# Antibody Fv variants against a FeoA-like domain

The target is the ferrous iron transporter FeoA-like domain-containing protein from Eubacteriales.

Target sequence: MYALSKAQAGDICTIKWMFGLPEAVDFLRQHHVEEGETIQVIRKLRDSLIIGVQNERVALGKEIADRIQV

Starting Fv, with VH and VL each numbered sequentially: VH: QVELVQSGAEVKKPGESLKISCKGSGYTFTDRFIGWVRQAPGKGLEWMGIIQTEYSGKRYSPSFQGQVTISADKSISTAYLQWSSLKASDTAMYYCATTPDDEDGREYWGQGTLVTVSS VL: DIALTQPASVSGSPGQSITISCTGTSSDIRLFDDVSWYQQHPGKAPKLMIYDVSNRGSGVSNRFSGSKSGNTASLTISGLQAEDEADYYCSSLAPRLQRFVFGGGTKLTVL

This is the structural model for those sequences.
């Protein structure tokens, strides 16, 4: 188990724990980023990453990704 | 080098409060979660809950929700497990442990704190 | 309700191989994506043997291997030795329920 911010491009992960401010977590869940969901890391950027979840792409800042365990 | 050192054994009476500790050293405390595990005498392992040490996000097993409080003080690299009113059924060994790190395959366990609750 | 079922005991002779099973009661197959196995000798803290189904923990002998098929994870110990006599627990995360689950434990006896 490790922080999503440490995943590499191409990794396929299942979200295990998701912590953070309720508003941020609720926004992610509205975009299908939630516990038990399978995601793929599409690309890593300097301070963020782009993930694929169900036919959608979501950009996550590093601080958000640090609080997600996969 | 990495250690989780737990507070010493406790002998208490029913109704008393208790707070036991788990101090981490040899690693960055906020990089790992701390989980608490109970083992009653002669029984199996039971997951009690987990704390995200950086932000104090918590999750409890349904069996322990409302029965204990998990907390952390990251300024002194210490996690806590706390009861407001102990019961005889709280007699057990209590372990703290880090989450596994997939990069090095390491998981660290405290030595355990034996809590005995008797009249 | 998430539960992990293990046999209460298994036994084997030195040099043989044994397998301990861990079966989930949930139809949620993702429960078993992060299965771990722990060894516990009497009076000691549990030791991580296997994580993420099949990865050996740091310093763990290659005599220990893990696998999964469907809802059942397995720990296999080859070349059984007297020091392998211990209690063994499987565990898994249930992400949608945000909880960890331990199996009931298996006592391994080396005869």
């Amino acid at each position: 188990m490790y922080a999503l911010s440490k995943a590499q491009a191409g990794d396929i992960c299942t979200i295990k724990w998701m912590f953070g401010l309720p508003e941020a977590v609720d926004f992610l869940r509205q975009h299908h980023v939630e516990e038990g969901e399978t995601i793929q890391v599409i690309r890593k950027l300097r301070d963020s990453l782009i993930i694929g979840v169900q036919n959608e792409r979501v950009a996550l800042g590093k601080e958000i990704a640090d609080r997600i365990q996969v | 080098q990495v250690e989780l050192v737990q507070s010493g054994a406790e002998v208490k009476k029913p109704g008393e409060s208790l707070k036991i500790s788990c101090k981490g050293s040899g690693y960055t405390f906020t990089d790992r979660f701390i989980g608490w595990v109970r083992q009653a005498p002669g029984k199996g392992l039971e997951w009690m809950g987990i704390i995200q040490t950086e932000y104090s996000g918590k999750r409890y097993s349904p069996s322990f929700q409302g029965q204990v409080t998990i907390s952390a003080d990251k300024s002194i690299s210490t996690a806590y497990l706390q009861w407001s009113s102990l019961k005889a059924s709280d007699t057990a060994m209590y372990y703290c442990a880090t989450t596994p790190d997939d990069e090095d395959g390491r998981e660290y366990w405290g030595q355990g704190t034996l809590v005995t609750v008797s009249s | 309700d998430i539960a992990l079922t293990q046999p209460a005991s298994v036994s084997g002779s030195p040099g043989q191989s044994i397998t301990i099973s861990c079966t989930g009661t949930s139809s949620d197959i993702r429960l078993f994506d992060d299965v771990s196995w722990y060894q516990q000798h009497p009076g000691k803290a549990p030791k991580l043997m296997i994580y993420d189904v099949s990865n050996r923990g740091s310093g763990v002998s290659n005599r220990f291997s893990g696998s999964k098929s469907g809802n059942t994870a397995s720990l296999t110990i080859s070349g059984l030795q007297a020091e392998d006599e211990a209690d063994y627990y499987c565990s898994s995360l249930a992400p949608r329920l945000q909880r960890f689950v331990f199996g009931g434990g298996t006592k391994l006896t080396v005869l």

All structures and binding effects described here are computed rather than measured.

## The VH loops and VL CDR3

Design 1 introduces VH T53P/D102H into the starting Fv, the first incumbent. VH T53 in CDR2 has no stable target contact, while VH D102 in CDR3 rests against target Y2. The predicted consequence is strengthened binding, and both changes are carried forward. VH P53 stays clear of the target and VH H102 keeps the Y2 contact. Elsewhere, VL Q98 gains a hydrogen bond to target E35, VH Y55 replaces VH Q52 against target F19, and VH F33 trades target W17 for M1. Proline may stiffen the loop favorably, but the two changes cannot be credited separately.

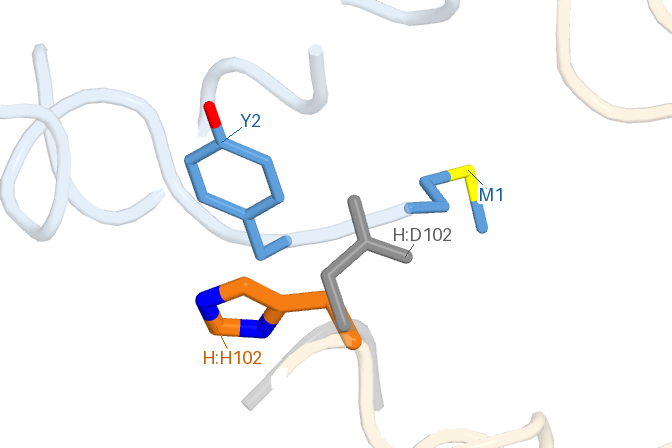
VH D102H beside target M1 and Y2, with the old side chain gray, the new one orange and target residues blue. Each close-up shows one of several predicted models, with close polar atoms joined by dashes; the discussion ignores those that don't recur across predictions.

Design 2 combines VH Y55R with VL R96K. VH Y55 in CDR2 lies against target F19 and R67, and VL R96 in CDR3 grazes target E35 and G36. Our model suggests that the pair severely hinders recognition of the target. No reliable complex is obtained. Exchanging an aromatic ring for a positive charge beside target R67 is a plausible cause, although the VL change may contribute.

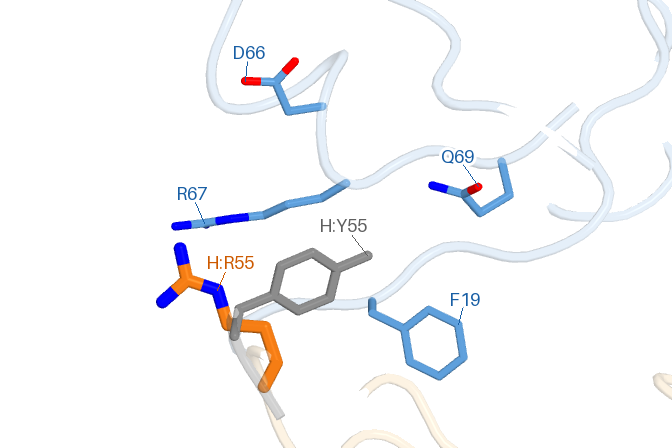
VH Y55R with target F19, D66, R67 and Q69.

Design 3 carries VH G57H, at a CDR2 glycine that only brushes target F19. With this change, predicted binding comes out weaker than for the incumbent. The histidine reaches target F19 and R67, but VH Y55 leaves F19 and VL D34 loses its salt bridge to target K16. The added bulk may gain its contacts at the expense of better ones.

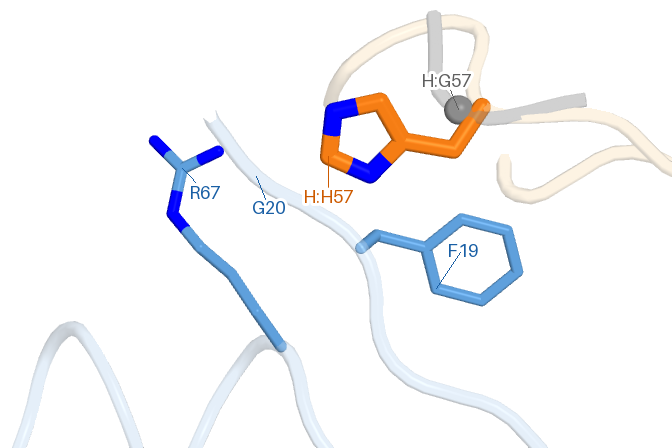
VH G57H with target F19, G20 and R67.

Design 4 carries VL F100E, at a CDR3 ring that contacts target W17. Introduced into the binder, this change compromises the computed affinity. The glutamate finds no lasting partner, and VL Q98 also leaves target W17, although VH F33 and W47 now meet it. A carboxylate is probably a poor substitute for nonpolar cover of the indole.

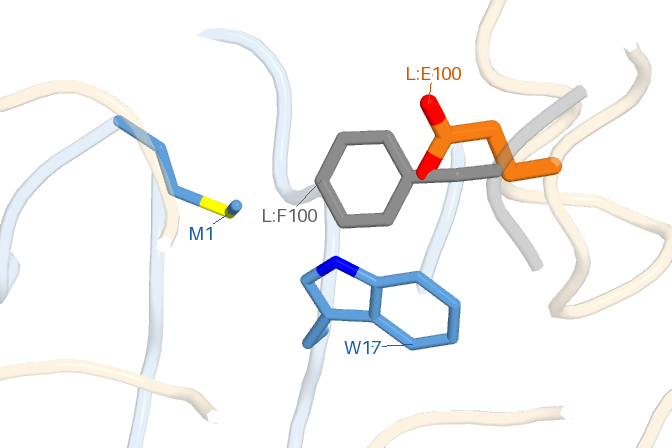
VL F100E with target M1 and W17.

Design 5 carries VH Y55M alone, replacing the ring that meets target F19 and R67. After this change, the binder is expected to lose affinity relative to the incumbent. Its placement on the target becomes uncertain. Methionine is hydrophobic but flexible, which suggests that the flat ring or hydroxyl of tyrosine matters.

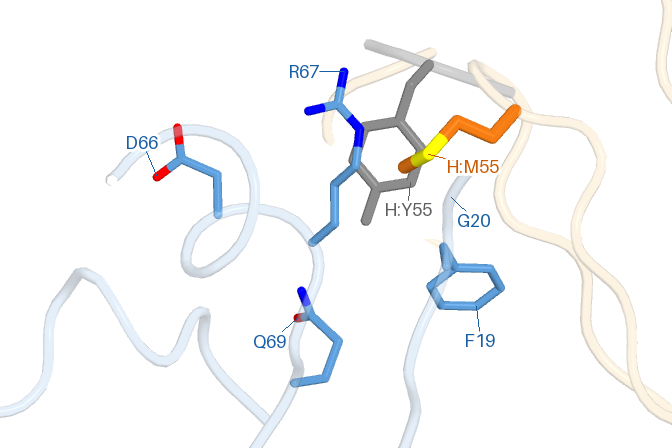
VH Y55M with target F19, G20, D66, R67 and Q69.

## Positions around target K16, W17 and F19

Design 6 combines VH F33Y with VL D34G, each in CDR1. VH F33 contacts target M1, F19 and Q69, and VL D34 forms a salt bridge with target K16. The modelled consequence is greatly weakened binding. The complex is too poorly defined to assign contacts. Glycine cannot pair with the lysine, and the added hydroxyl may fit badly in a largely nonpolar site, so either change could be responsible.

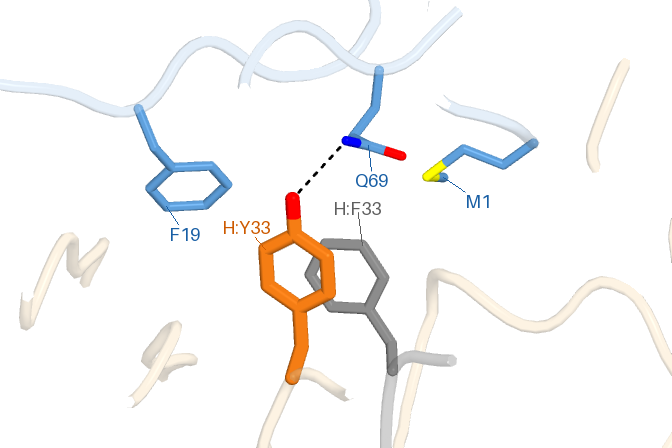
VH F33Y with target M1, F19 and Q69.

Design 7 carries VH G57D/R59S in CDR2. VH G57 lightly touches target F19, whereas VH R59 lies along target W17 and F19, hydrogen-bonds to the M18 backbone and pairs with E35. Our model suggests that these changes leave recognition about the same, and the incumbent stays. In a shifted pose, VH S59 keeps only F19, while VH D57 contacts F19 and forms a salt bridge with target R67. VH D31 pairs with target K6, and VH Y55 hydrogen-bonds to target D66. These polar gains may offset the loss of the arginine.

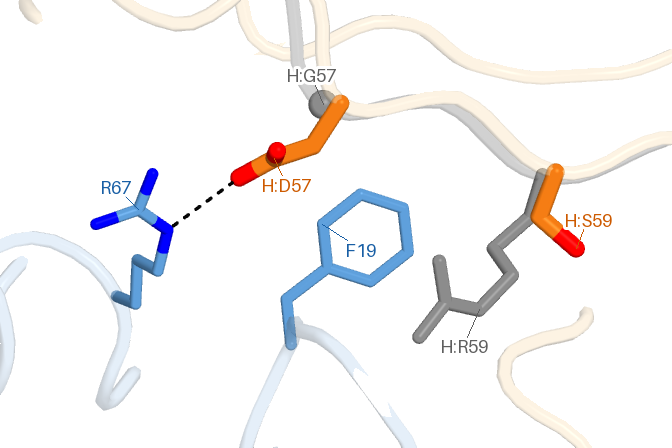
VH G57D/R59S with target F19 and R67, the old binder superimposed on the new pose.

Design 8 carries VL Q98M, at a CDR3 glutamine that contacts target W17 and hydrogen-bonds to target E35. With this change, computed binding comes out far weaker than for the incumbent. No dependable binding mode emerges. Methionine is similar in size but cannot donate a side-chain hydrogen bond, so E35 probably prefers a polar neighbor.

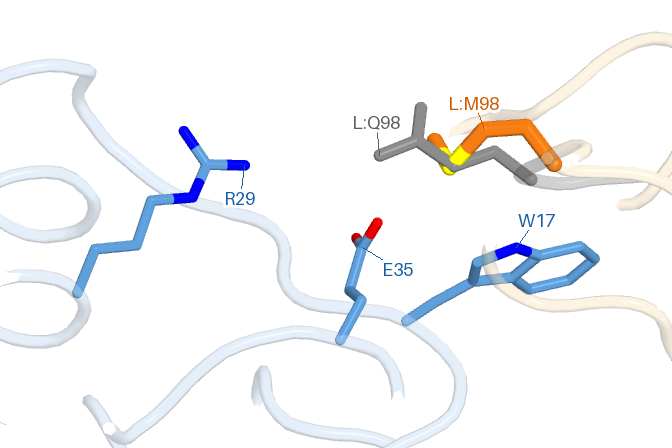
VL Q98M with target W17, R29 and E35.

Design 9 carries VH Y55D, placing an acid where the ring meets target F19 and R67. Introduced into the binder, it gives a predicted affinity that is severely compromised. The Fv cannot be placed reliably. Any attraction to R67 apparently fails to replace the reach and broad surface of tyrosine.

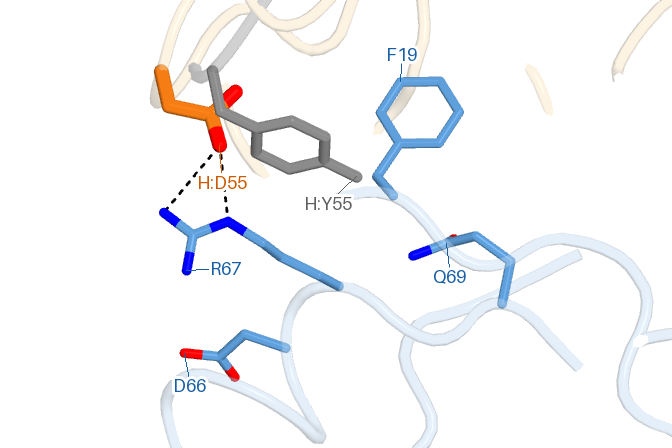
VH Y55D with target F19, D66, R67 and Q69.

Design 10 combines VH Y55I with VL L93E. The tyrosine contacts target F19 and R67, and VL L93 in CDR3 sits against target K16 and W17. After these changes, the binder is expected to show a large loss in affinity relative to the incumbent. Its contacts are unresolved. The result fits the other VH Y55 replacements, though a charge beside target W17 may add to the cost.

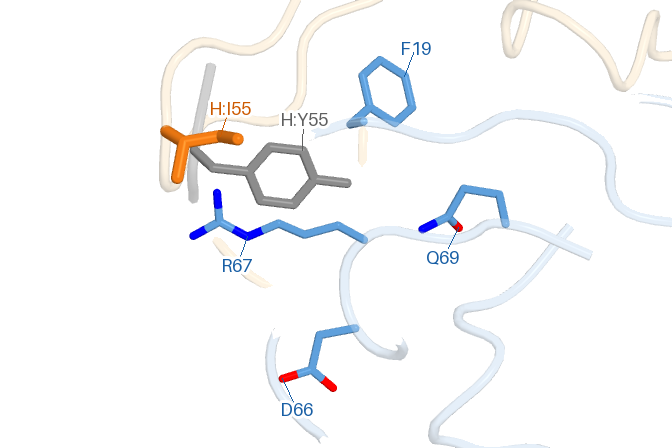
VH Y55I with target F19, D66, R67 and Q69, the variant superimposed on the earlier design's pose.

Design 11 carries VH G57K, at the glycine bordering target F19. The predicted consequence is weakened binding. The lysine contacts F19, but the pose moves: VH R59 loses F19 and its bond to the target M18 backbone, and VL L93 leaves target W17. As with histidine, a large side chain here seems to disturb its neighbors.

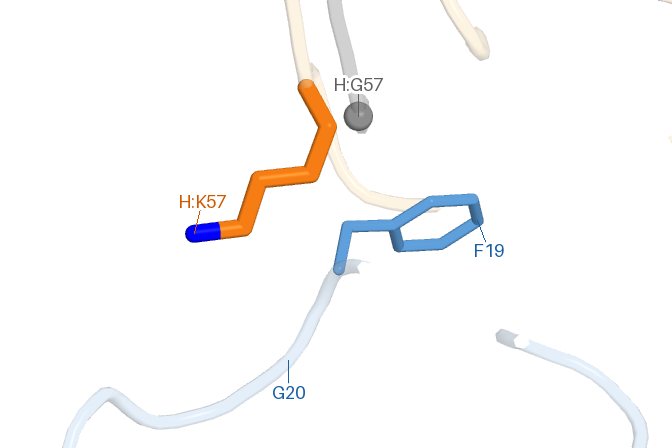
VH G57K with target F19 and G20.

Design 12 carries VH F33Y/R59V. VH F33 meets target M1, F19 and Q69, while VH R59 engages target W17, M18, F19 and E35. Our model suggests that the pair strongly hinders recognition. It yields no trustworthy structure. Valine cannot make the arginine's polar bonds, yet design 7 tolerates their loss alongside VH G57D. Suspicion therefore also falls on VH F33Y, shared with design 6 but not tested alone.

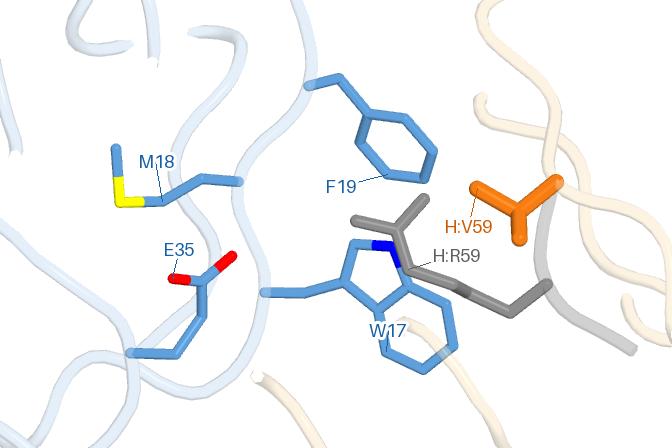
VH R59V with target W17, M18, F19 and E35.

## CDR1 of VH and VL

Design 13 combines VH F33L with VL L31R. The phenylalanine contacts target M1, F19 and Q69, and VL L31 has no persistent partner. With these changes, predicted binding comes out far stronger than for the incumbent, and both are carried forward. VH L33 keeps the ring's partners and adds target W17, while VL R31 hydrogen-bonds to the target G36 backbone. VH W47 meets target W17, VH Q52 meets target F19 and VH D31 pairs with target K6, although losses include the salt bridge from VH R59 to target E35. The smaller leucine may allow closer seating and the arginine may secure the edge, but their shares are unknown.

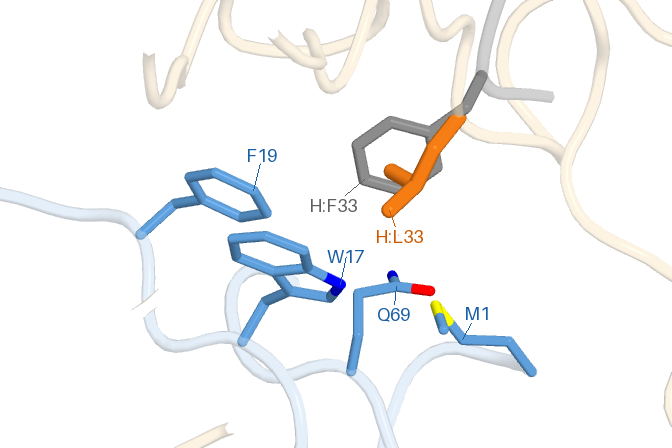
VH F33L with target M1, W17, F19 and Q69.

Design 14 carries VL R30G, at a CDR1 position with no stable target contact. Introduced into the binder, it improves the computed affinity, and this design becomes the incumbent. The glycine also stays off the target, but VL F32 now contacts target T14 and G36, and VL D34 again rests against target K16. The effect is probably indirect, through greater backbone freedom or removal of a positive charge next to VL R31.

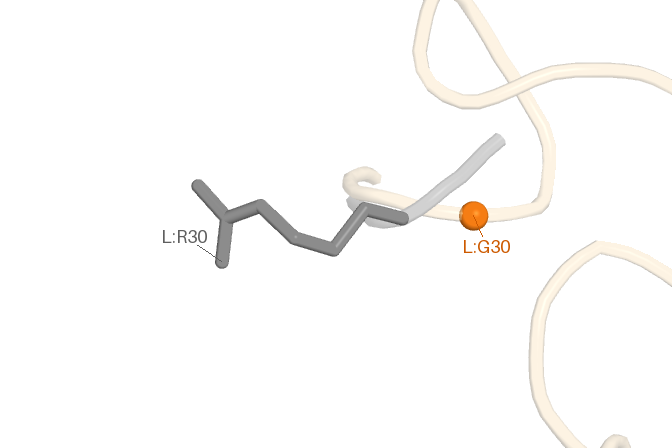
VL R30G, with no target residue near enough to be drawn.

## VL CDR3 and the VH rim

Design 15 carries VL P95H/R96H in CDR3. In the incumbent, VL P95 contacts target E35 and VL R96 forms a salt bridge with target E37. After these changes, the binder is expected to show a large loss in affinity. VL H95 hydrogen-bonds to the target I15 backbone and touches target K16 and G36, but VL H96 disengages. Losing the salt bridge and the proline's rigidity may outweigh these gains.

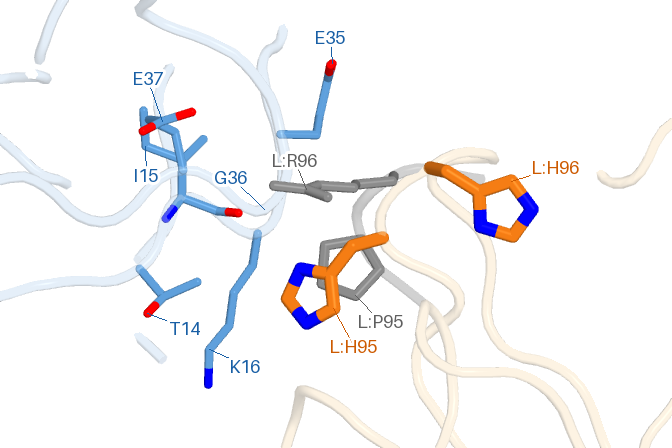
VL P95H/R96H with target T14, I15, K16, E35, G36 and E37.

Design 16 carries VL P95Y alone, at the proline beside target E35. The modelled consequence is weakened binding. The tyrosine spreads over target T14, I15, K16, E35 and G36, so the contacts do not explain the result. Proline may matter mainly for loop shape, which would also fit design 15.

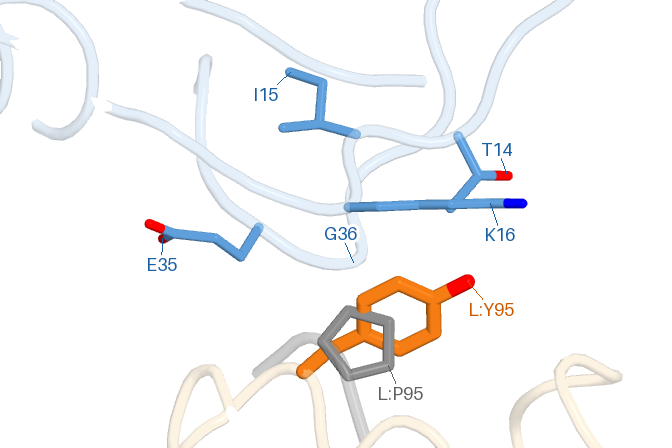
VL P95Y with target T14, I15, K16, E35 and G36.

Design 17 carries VH G57A/D101I. VH G57 grazes target F19, and VH D101 in CDR3 grazes target M1. Our model suggests that the pair greatly hinders recognition. VH A57 settles against F19 and VH I101 remains marginal, while VH L33 loses target W17 and F19. Either change may distort a loop and loosen this central packing.

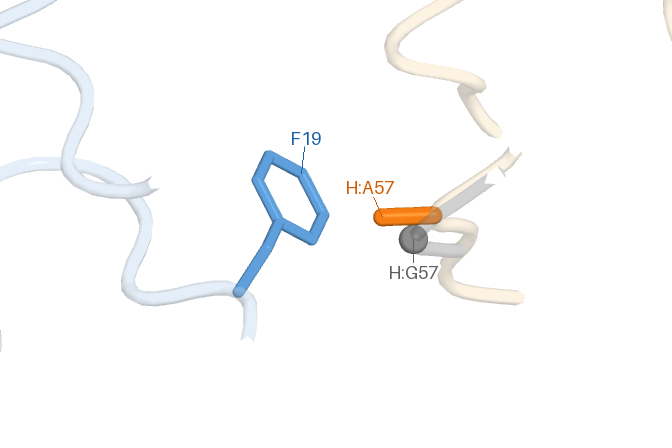
VH G57A with target F19.

Design 18 combines VH K58I with VL Q98H. VH K58 in CDR2 skims target F19, and VL Q98 now contacts target E35 without a hydrogen bond. With these changes, predicted binding comes out about equal to the incumbent, which is retained. VH I58 stays peripheral, while VL H98 hydrogen-bonds to E35. VH R59 regains its salt bridge to E35, but VH Q52 and Y55 lose their hydrogen bonds to target D66. These exchanges may cancel, and histidine, unlike methionine, appears to supply the polarity suited to VL position 98.

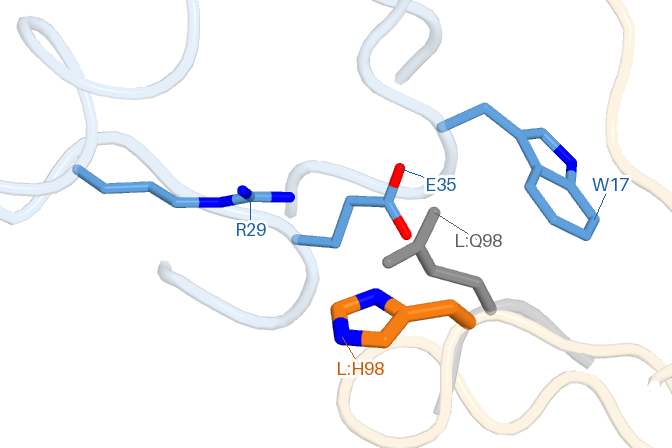
VL Q98H with target W17, R29 and E35.

## The interface as a whole

The best overall is design 14, which carries VH F33L/T53P/D102H and VL R30G/L31R. Its interface is modelled with confidence, and its predicted binding is far stronger than that of the starting Fv.

Final Fv: VH: QVELVQSGAEVKKPGESLKISCKGSGYTFTDRLIGWVRQAPGKGLEWMGIIQPEYSGKRYSPSFQGQVTISADKSISTAYLQWSSLKASDTAMYYCATTPDHEDGREYWGQGTLVTVSS VL: DIALTQPASVSGSPGQSITISCTGTSSDIGRFDDVSWYQQHPGKAPKLMIYDVSNRGSGVSNRFSGSKSGNTASLTISGLQAEDEADYYCSSLAPRLQRFVFGGGTKLTVL

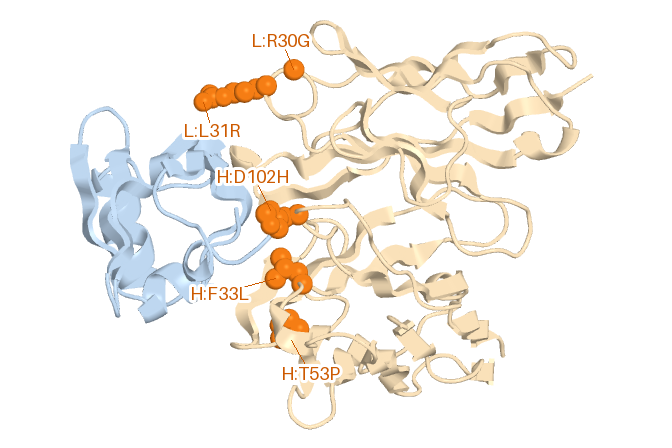
The final complex, with the target pale blue, the binder pale orange and side chains that differ from the start as orange spheres.

The predictions favor a binder that surrounds target W17 and F19 with nonpolar surface, supplied here by VH L33, W47 and I50 and VL L93. VH R59 lies along both rings and bonds to the target M18 backbone. VH position 55 is best served by tyrosine against target D66 and R67, and VL position 98 by a polar side chain beside target E35. Complementary charges line the rim: VH D31 with target K6, VL D34 with target K16, and VL R96 with target E37. Glycine at VL 30 and proline at VL 95 are favored, probably for loop shape, while VH P53 with H102, and VH L33 with VL R31, are supported only as pairs.

The predictions disfavor replacing VH Y55, placing bulky residues at VH 57, putting an acid in place of VL F100 or making VL 98 nonpolar. Tyrosine at VH 33 and glutamate at VL 93 are suspect, though only from combined changes. Extra contacts at the rim are not favored when they come at the cost of the packing around target W17 and F19.